The site on this DinB-like domain-containing protein from Actinomycetota posed a problem of mixed chemistry. Histidines and charged side chains, which need polar partners when they lose their water, lay between loops bearing nonpolar groups. The starting design was a 69-residue minibinder that met this surface mainly through its second helix.

Target sequence: MSDIEVERYPDLDADERTTLSQFLDLYRHRALSRLTILSDEQARTRILPATKLTAGGVVKHLAHMEDHWFTARVGAGELPEPWGSAPAAQSDWDLESAADDSVEEIADLYRAACNRSRKVADRLPSLEVRAPRPSFGKVPVTLRWVMVHMIEETACHVGHLDLLTDPFVNLSDR

Starting binder: MTPIERLVEAAKAELEPLLQEVYDWLLDGQDDDAPDDDKAAAEADAEHIVKDLRDHGEVVLGVILAAGQ

Folding the sequences together gives this model.
Amino acid sequence: MSDIEVERYPDLDADERTTLSQFLDLYRHRALSRLTILSDEQARTRILPATKLTAGGVVKHLAHMEDHWFTARVGAGELPEPWGSAPAAQSDWDLESAADDSVEEIADLYRAACNRSRKVADRLPSLEVRAPRPSFGKVPVTLRWVMVHMIEETACHVGHLDLLTDPFVNLSDR
Amino acid sequence: MTPIERLVEAAKAELEPLLQEVYDWLLDGQDDDAPDDDKAAAEADAEHIVKDLRDHGEVVLGVILAAGQ
Repeated sequence: MSDIEVERYPDLDADERTTLSQFLDLYRHRALSRLTILSDEQARTRILPATKLTAGGVVKHLAHMEDHWFTARVGAGELPEPWGSAPAAQSDWDLESAADDSVEEIADLYRAACNRSRKVADRLPSLEVRAPRPSFGKVPVTLRWVMVHMIEETACHVGHLDLLTDPFVNLSDR
Repeated sequence: MTPIERLVEAAKAELEPLLQEVYDWLLDGQDDDAPDDDKAAAEADAEHIVKDLRDHGEVVLGVILAAGQ
């Protein structure tokens, strides 16, 4: 359906489902492109002293959230590896474990997670389909909610990547 | 520590109890009798939201810290 390898601005007049898909793909592309221009060392570097975020860690976390919300929640599937083998007591294992991966390994992980998410969304017949279990102990989220939430989450983290990687705001030069 | 470093450290310390309040608020109204798997899923959902909020707050504080050197 869409190609996150190329910058494509969403259509101005598509239906809701297409619009949501295209905005999510825009930010998936931006996350991927911010990572893939870096060396492994750059992707592992903590630029900002108050946070442990790295470019690699952010994109690995986005791969985890793609699988969490699409595959495991609204898709009603099993959370795939590596998330099923992550230590239960380490809530930011996705961020921290990125130090063990190359840029290409993280990029491929993210591409695979995005492809799984797209297949889930494509097989669900409407934006009103609900996850089988309540989210937050309250109500089952809809596919619409998951798509909007993932747009928000991906866009927020692209903003973080811009701050972590953009030479104009590269804090190591000060 | 510089005054800016002290400000950032104090803000991080204040952030954590507020994030706990958000976590508790996200789970408010959960059925105490729900199956354990449903409770664990709800907790994981809330943890992901709180983690993203912490990440955002810490990035902002990191920018402030670096700008104040």

The structures and the effects on binding, however reasonable they appear, were computed and not measured. Each variant carried replacements in the binder and was compared with the reference, the best design up to that point.

## D37A

Asp37, in the binder's second helix, only grazed target Arg133. Its replacement by alanine left the score essentially unchanged, and the starting design remained the reference. Ala37 made the same marginal contact, suggesting that the carboxylate had contributed little at this stage.

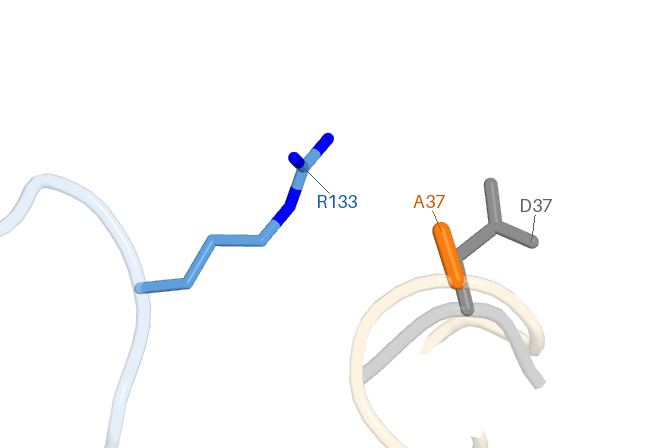
D37A beside target Arg133, with the old side chain gray, the new one orange and the target's residues blue. In every panel, a dashed line is a polar contact in that particular model; a bond that most other predictions lack is treated as absent in the text.

## D28S

Asp28 lay in the loop between the binder's helices, at the fringe of target Lys138. Serine there was expected to leave affinity about the same and was not retained. It found no lasting partner, but there had apparently been little to lose.

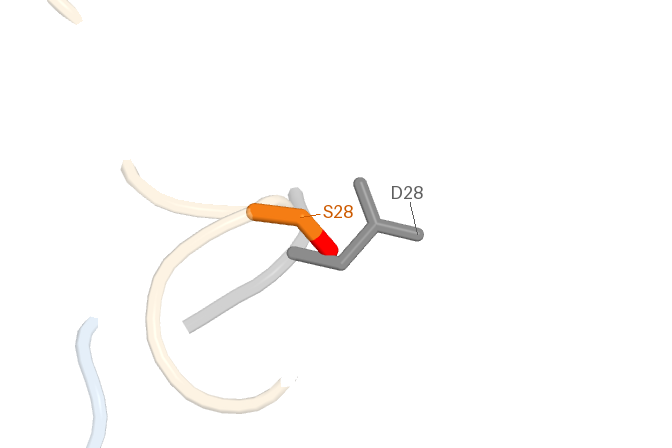
D28S, with no target residue near enough to be drawn.

## D52H, E58G and A66S

In the second helix, Asp52 hydrogen-bonded to target His61 and His157, Glu58 rested against target Thr51, and Ala66 had no consistent contact. The triple variant was inferior by the score and was discarded. It could not be placed reliably on the target. Losing the carboxylate between the histidines was a plausible cause, but so was introducing glycine, which tends to destabilize helices.

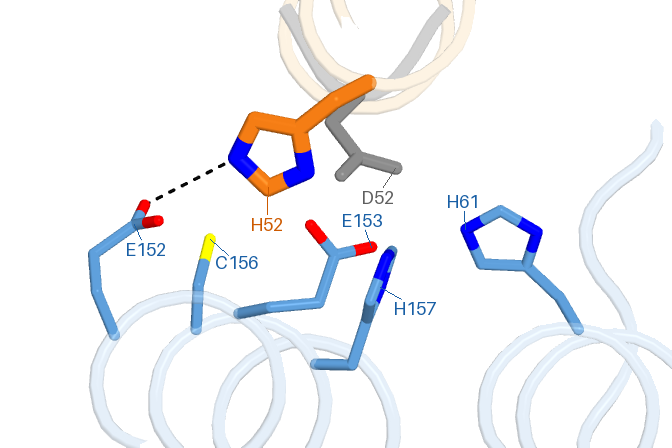
D52H among target His61, Glu152, Glu153, Cys156 and His157.

## A42G

This replacement removed the methyl group with which binder Ala42 met target Phe136. Predicted affinity hardly moved, so the reference stood. Gly42 only brushed Phe136 and Gly137, while binder Lys51 gained a hydrogen bond to target His61 that may have offset the lost packing.

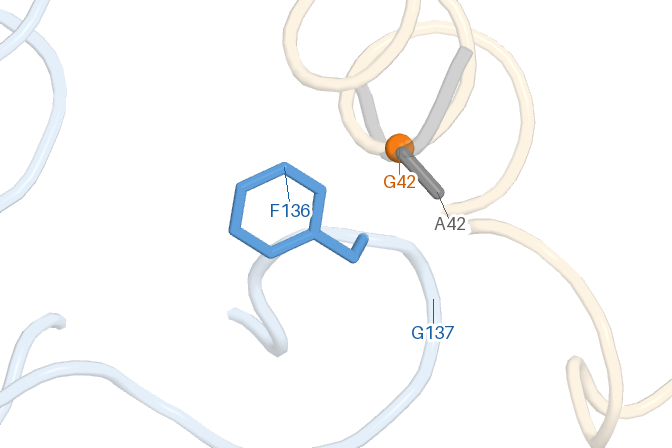
A42G near target Phe136 and Gly137.

## D55Y

Binder Asp55 held a charged side chain against the nonpolar Leu53 of the target. Tyrosine was expected to enhance affinity, and this variant became the reference. Tyr55 reached both Leu53 and Leu95, and an aromatic ring probably suited these leucines better than a carboxylate did. Nearby, binder Lys51 and Glu58 gained hydrogen bonds to the target's Ser91 backbone and Thr51, respectively.

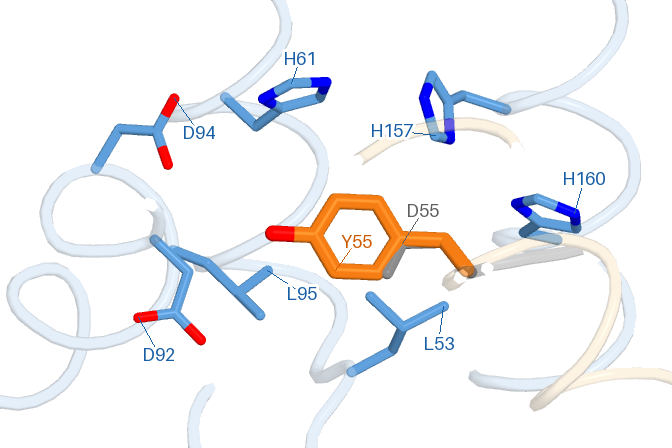
D55Y with surrounding target residues, including Leu53, His61, Asp92 and Leu95.

## V8K and D45L

Val8, in the first helix, made no regular contact with the target. Binder Asp45 formed a salt bridge with target Arg73, hydrogen-bonded to His68 and lay against Trp69, Ser135 and Phe136. Together the replacements were expected to reduce affinity greatly, and neither was kept. No dependable binding geometry emerged. Leucine's inability to satisfy the arginine and histidine offered a likely explanation, although Lys8 might also have disturbed the binder's fold.

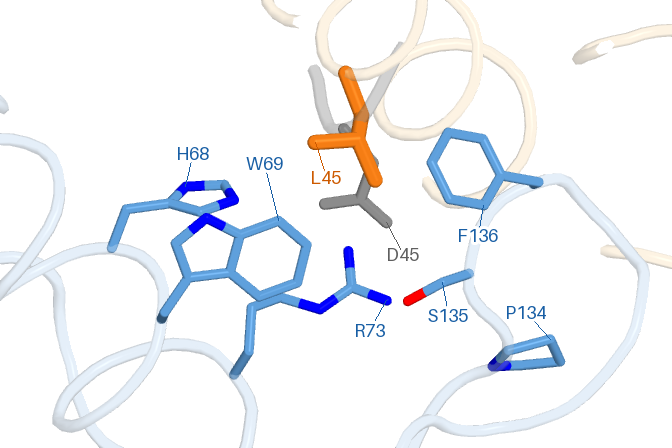
D45L amid target His68, Trp69, Arg73 and Phe136.

## D45E, K51R and L61M

Binder Asp45 engaged target His68 and Arg73 as before, and Leu61 skimmed target Ala50. Binder Lys51 paired with target Asp94, touched Asp92 and hydrogen-bonded to the Ser91 backbone. By the score, these conservative replacements were collectively neutral, and the reference was unchanged.

Glu45 preserved the Arg73 salt bridge but hydrogen-bonded to Ser135 and the Phe136 backbone instead of His68. Arg51 added a bond to target His61, and Met61 stayed peripheral. Gains and losses may have cancelled.

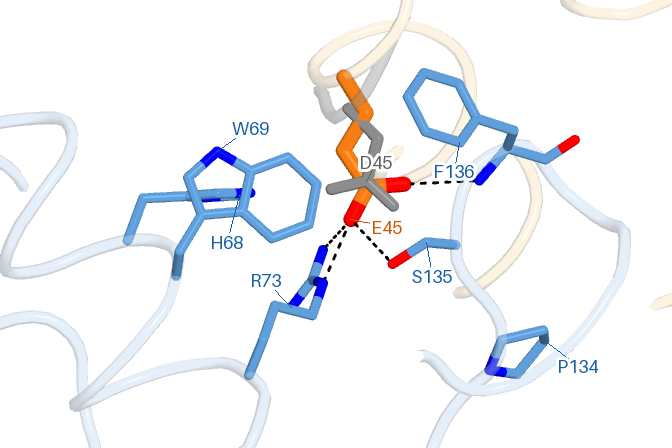
D45E with target His68, Trp69, Arg73, Ser135 and Phe136.

## Y55T, V59T and V63L

On successive turns of the second helix, Tyr55 covered target Leu53 and Leu95, Val59 met His160, and Val63 met Leu48. Replacing all three gave a variant far inferior by the score, which was dropped. Its position on the target was uncertain. The threonines probably stripped useful nonpolar surface from this face, though no single replacement could be blamed.

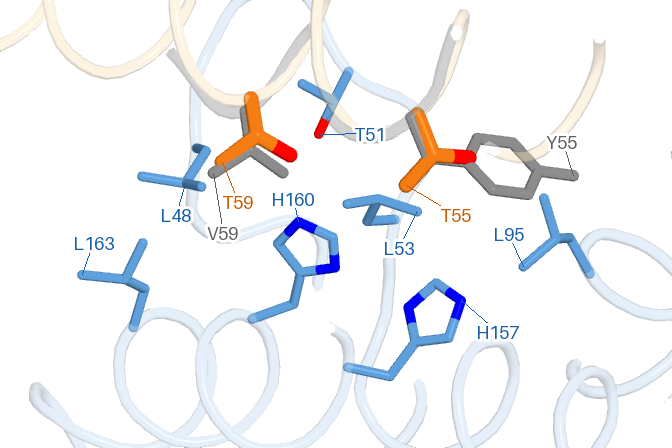
Y55T and V59T opposite target Leu48, Leu53, Leu95 and His160.

## G62S

Binder Gly62 made only glancing contact with the target loop at Leu48, Pro49 and Ala50. The serine variant was superior by the score and became the reference. Ser62 fitted against Leu48 and Pro49 and hydrogen-bonded to the Ala50 backbone. Filling this gap with a small polar group apparently outweighed the loss of binder Val63's contact with Leu48.

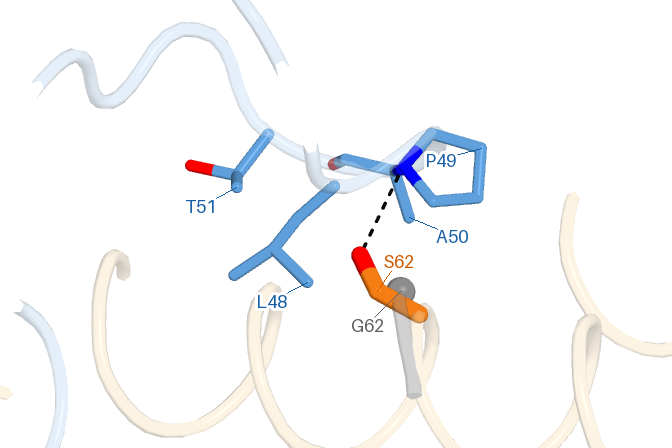
G62S against target Leu48, Pro49, Ala50 and Thr51.

## E47H and K51R

Binder Glu47 hydrogen-bonded to target Ser91, while Lys51 bonded to that serine's backbone, touched Asp92 and paired with Asp94. The two replacements were expected to enhance affinity, and both were carried forward.

His47 now bonded to the Ser91 backbone. Arg51 formed salt bridges with both aspartates and a hydrogen bond to target His61, and binder Tyr55 gained a bond to Asp92. The broad guanidinium group seemed suited to several partners at once. However, K51R had also appeared in a neutral combination and could not be credited alone.

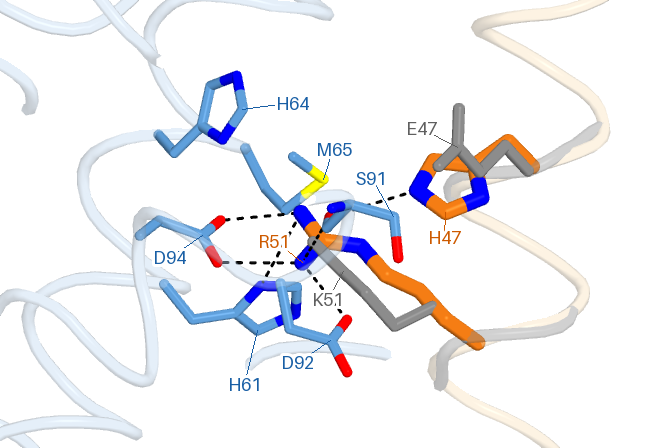
K51R and E47H near target His61, Ser91, Asp92 and Asp94.

## A42L

Binder Ala42 still offered only a methyl group to target Phe136. With leucine in its place, the design was superior by the score and took over as the reference. Leu42 lay against both Ser135 and Phe136, while the binder loop rearranged its backbone bonds to target Lys138. Since glycine had been neutral here, alanine was probably too short to make much use of this surface.

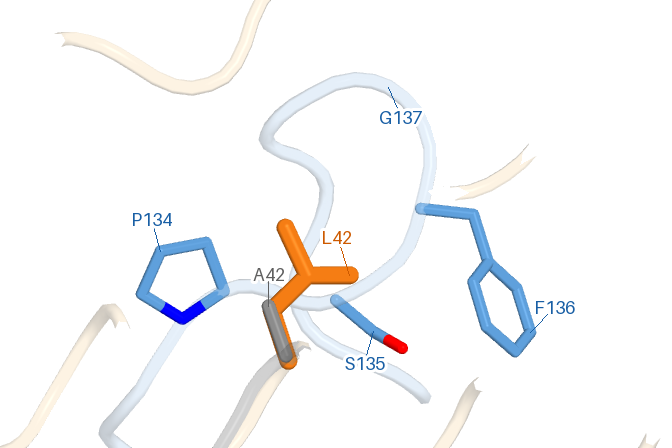
A42L alongside target Pro134, Ser135, Phe136 and Gly137.

## A46L

One turn farther along the helix, Ala46 scarcely reached target Phe136. No appreciable change in affinity was predicted for leucine, and alanine stayed. Leu46 did contact the ring, but binder Leu26 and Asp45 ceased to, which suggested an exchange of packing without net gain.

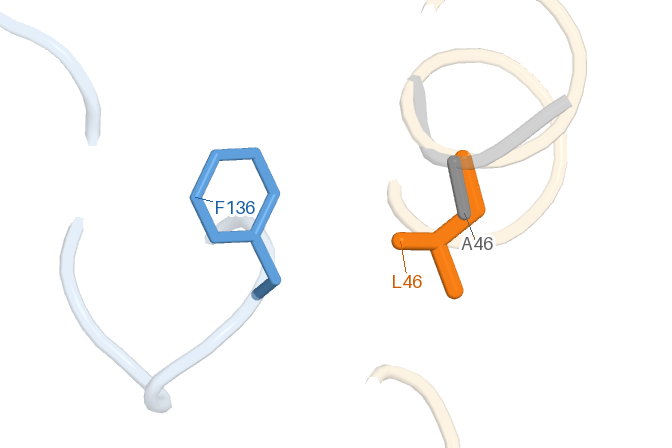
A46L next to target Phe136.

## L7R, H56Y and A66L

Neither Leu7 in the first helix nor Ala66 in the second had a stable target partner, and binder His56 only loosely approached target Cys156 and His160. This variant was expected to enhance affinity, so all three replacements entered the reference. Tyr56 settled against Cys156 and His160, Leu66 reached target Pro49, and Arg7 remained outside the interface. Added packing was the likely benefit, although the individual contributions were not separated.

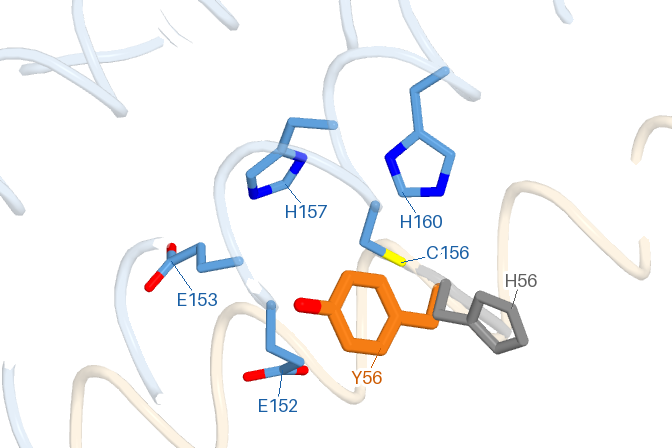
H56Y near target Glu153, Cys156, His157 and His160.

## R51K, D52E and Y56H

Binder Arg51 linked target His61, Asp92 and Asp94, Asp52 bridged His61 and His157, and Tyr56 covered Cys156 and His160. The combined replacements were expected to reduce affinity and were not adopted.

Lys51 kept both salt bridges but lost the His61 bond, and His56 made only faint contact. Glu52 retained both histidine bonds and, like aspartate, lay near the negative charge of target Glu153. Binder Asp31 also lost its salt bridge to target Lys138. The decline may have reflected these accumulated losses.

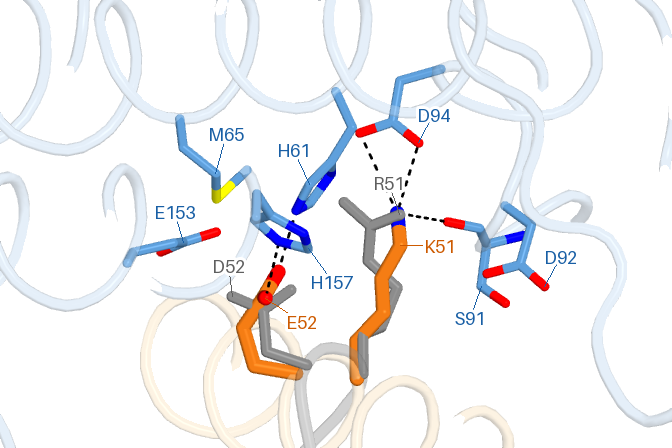
R51K and D52E among target His61, Asp92, Asp94, Glu153 and His157.

## L26V, H47N and Y55H

Leu26, in the first helix, touched target Phe136, and binder His47 touched Ser91. Binder Tyr55 lay against target Leu53, His61, Asp92 and Leu95, with a hydrogen bond to Asp92. By the score this variant was greatly inferior, and the reference was kept.

Val26 still reached Phe136, but Asn47 had no persistent partner. His55 met target Lys52 and both leucines while losing His61 and Asp92. Tyrosine's reach and hydroxyl therefore seemed useful, though the other replacements may have shared in the decline.

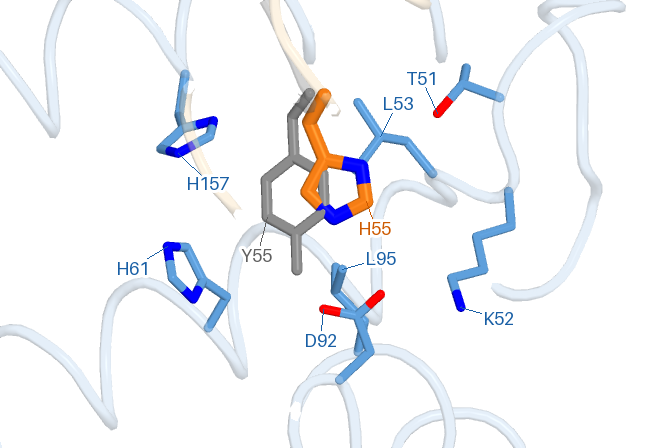
Y55H with target Lys52, Leu53, His61, Asp92 and Leu95.

## The resulting design and its site

The best design combined L7R, A42L, E47H, K51R, D55Y, H56Y, G62S and A66L. It was far superior to the start by the score, and its interface was modelled with confidence.

Final binder: MTPIERRVEAAKAELEPLLQEVYDWLLDGQDDDAPDDDKAALEADAHHIVRDLRYYGEVVLSVILLAGQ

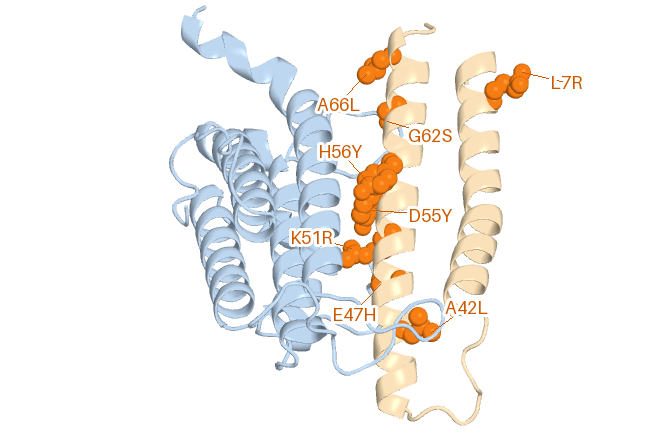
The final complex, with the target pale blue, the binder pale orange and side chains that differ from the start as orange spheres.

The predictions favored a second helix with matched polar groups at its center: a carboxylate at binder position 45 for target Arg73, aspartate at 52 for His61 and His157, and arginine at 51 for His61, Asp92 and Asp94, accompanied by histidine at 47 beside Ser91.

Around these they favored closer packing. The clearest evidence, from single replacements, supported binder Tyr55 against target Leu53 and Leu95, Leu42 against Phe136, and Ser62 at the Ala50 backbone. Binder Tyr56 on target His160 and Leu66 on Pro49 had support only in combination.

Further bulk at position 46 brought no predicted gain. Variants that removed the acid at 45 or 52, or shortened either tyrosine, were disfavored, although each carried other replacements too. The predictions thus favored adding contact where target surface remained available while leaving the central polar pairings intact.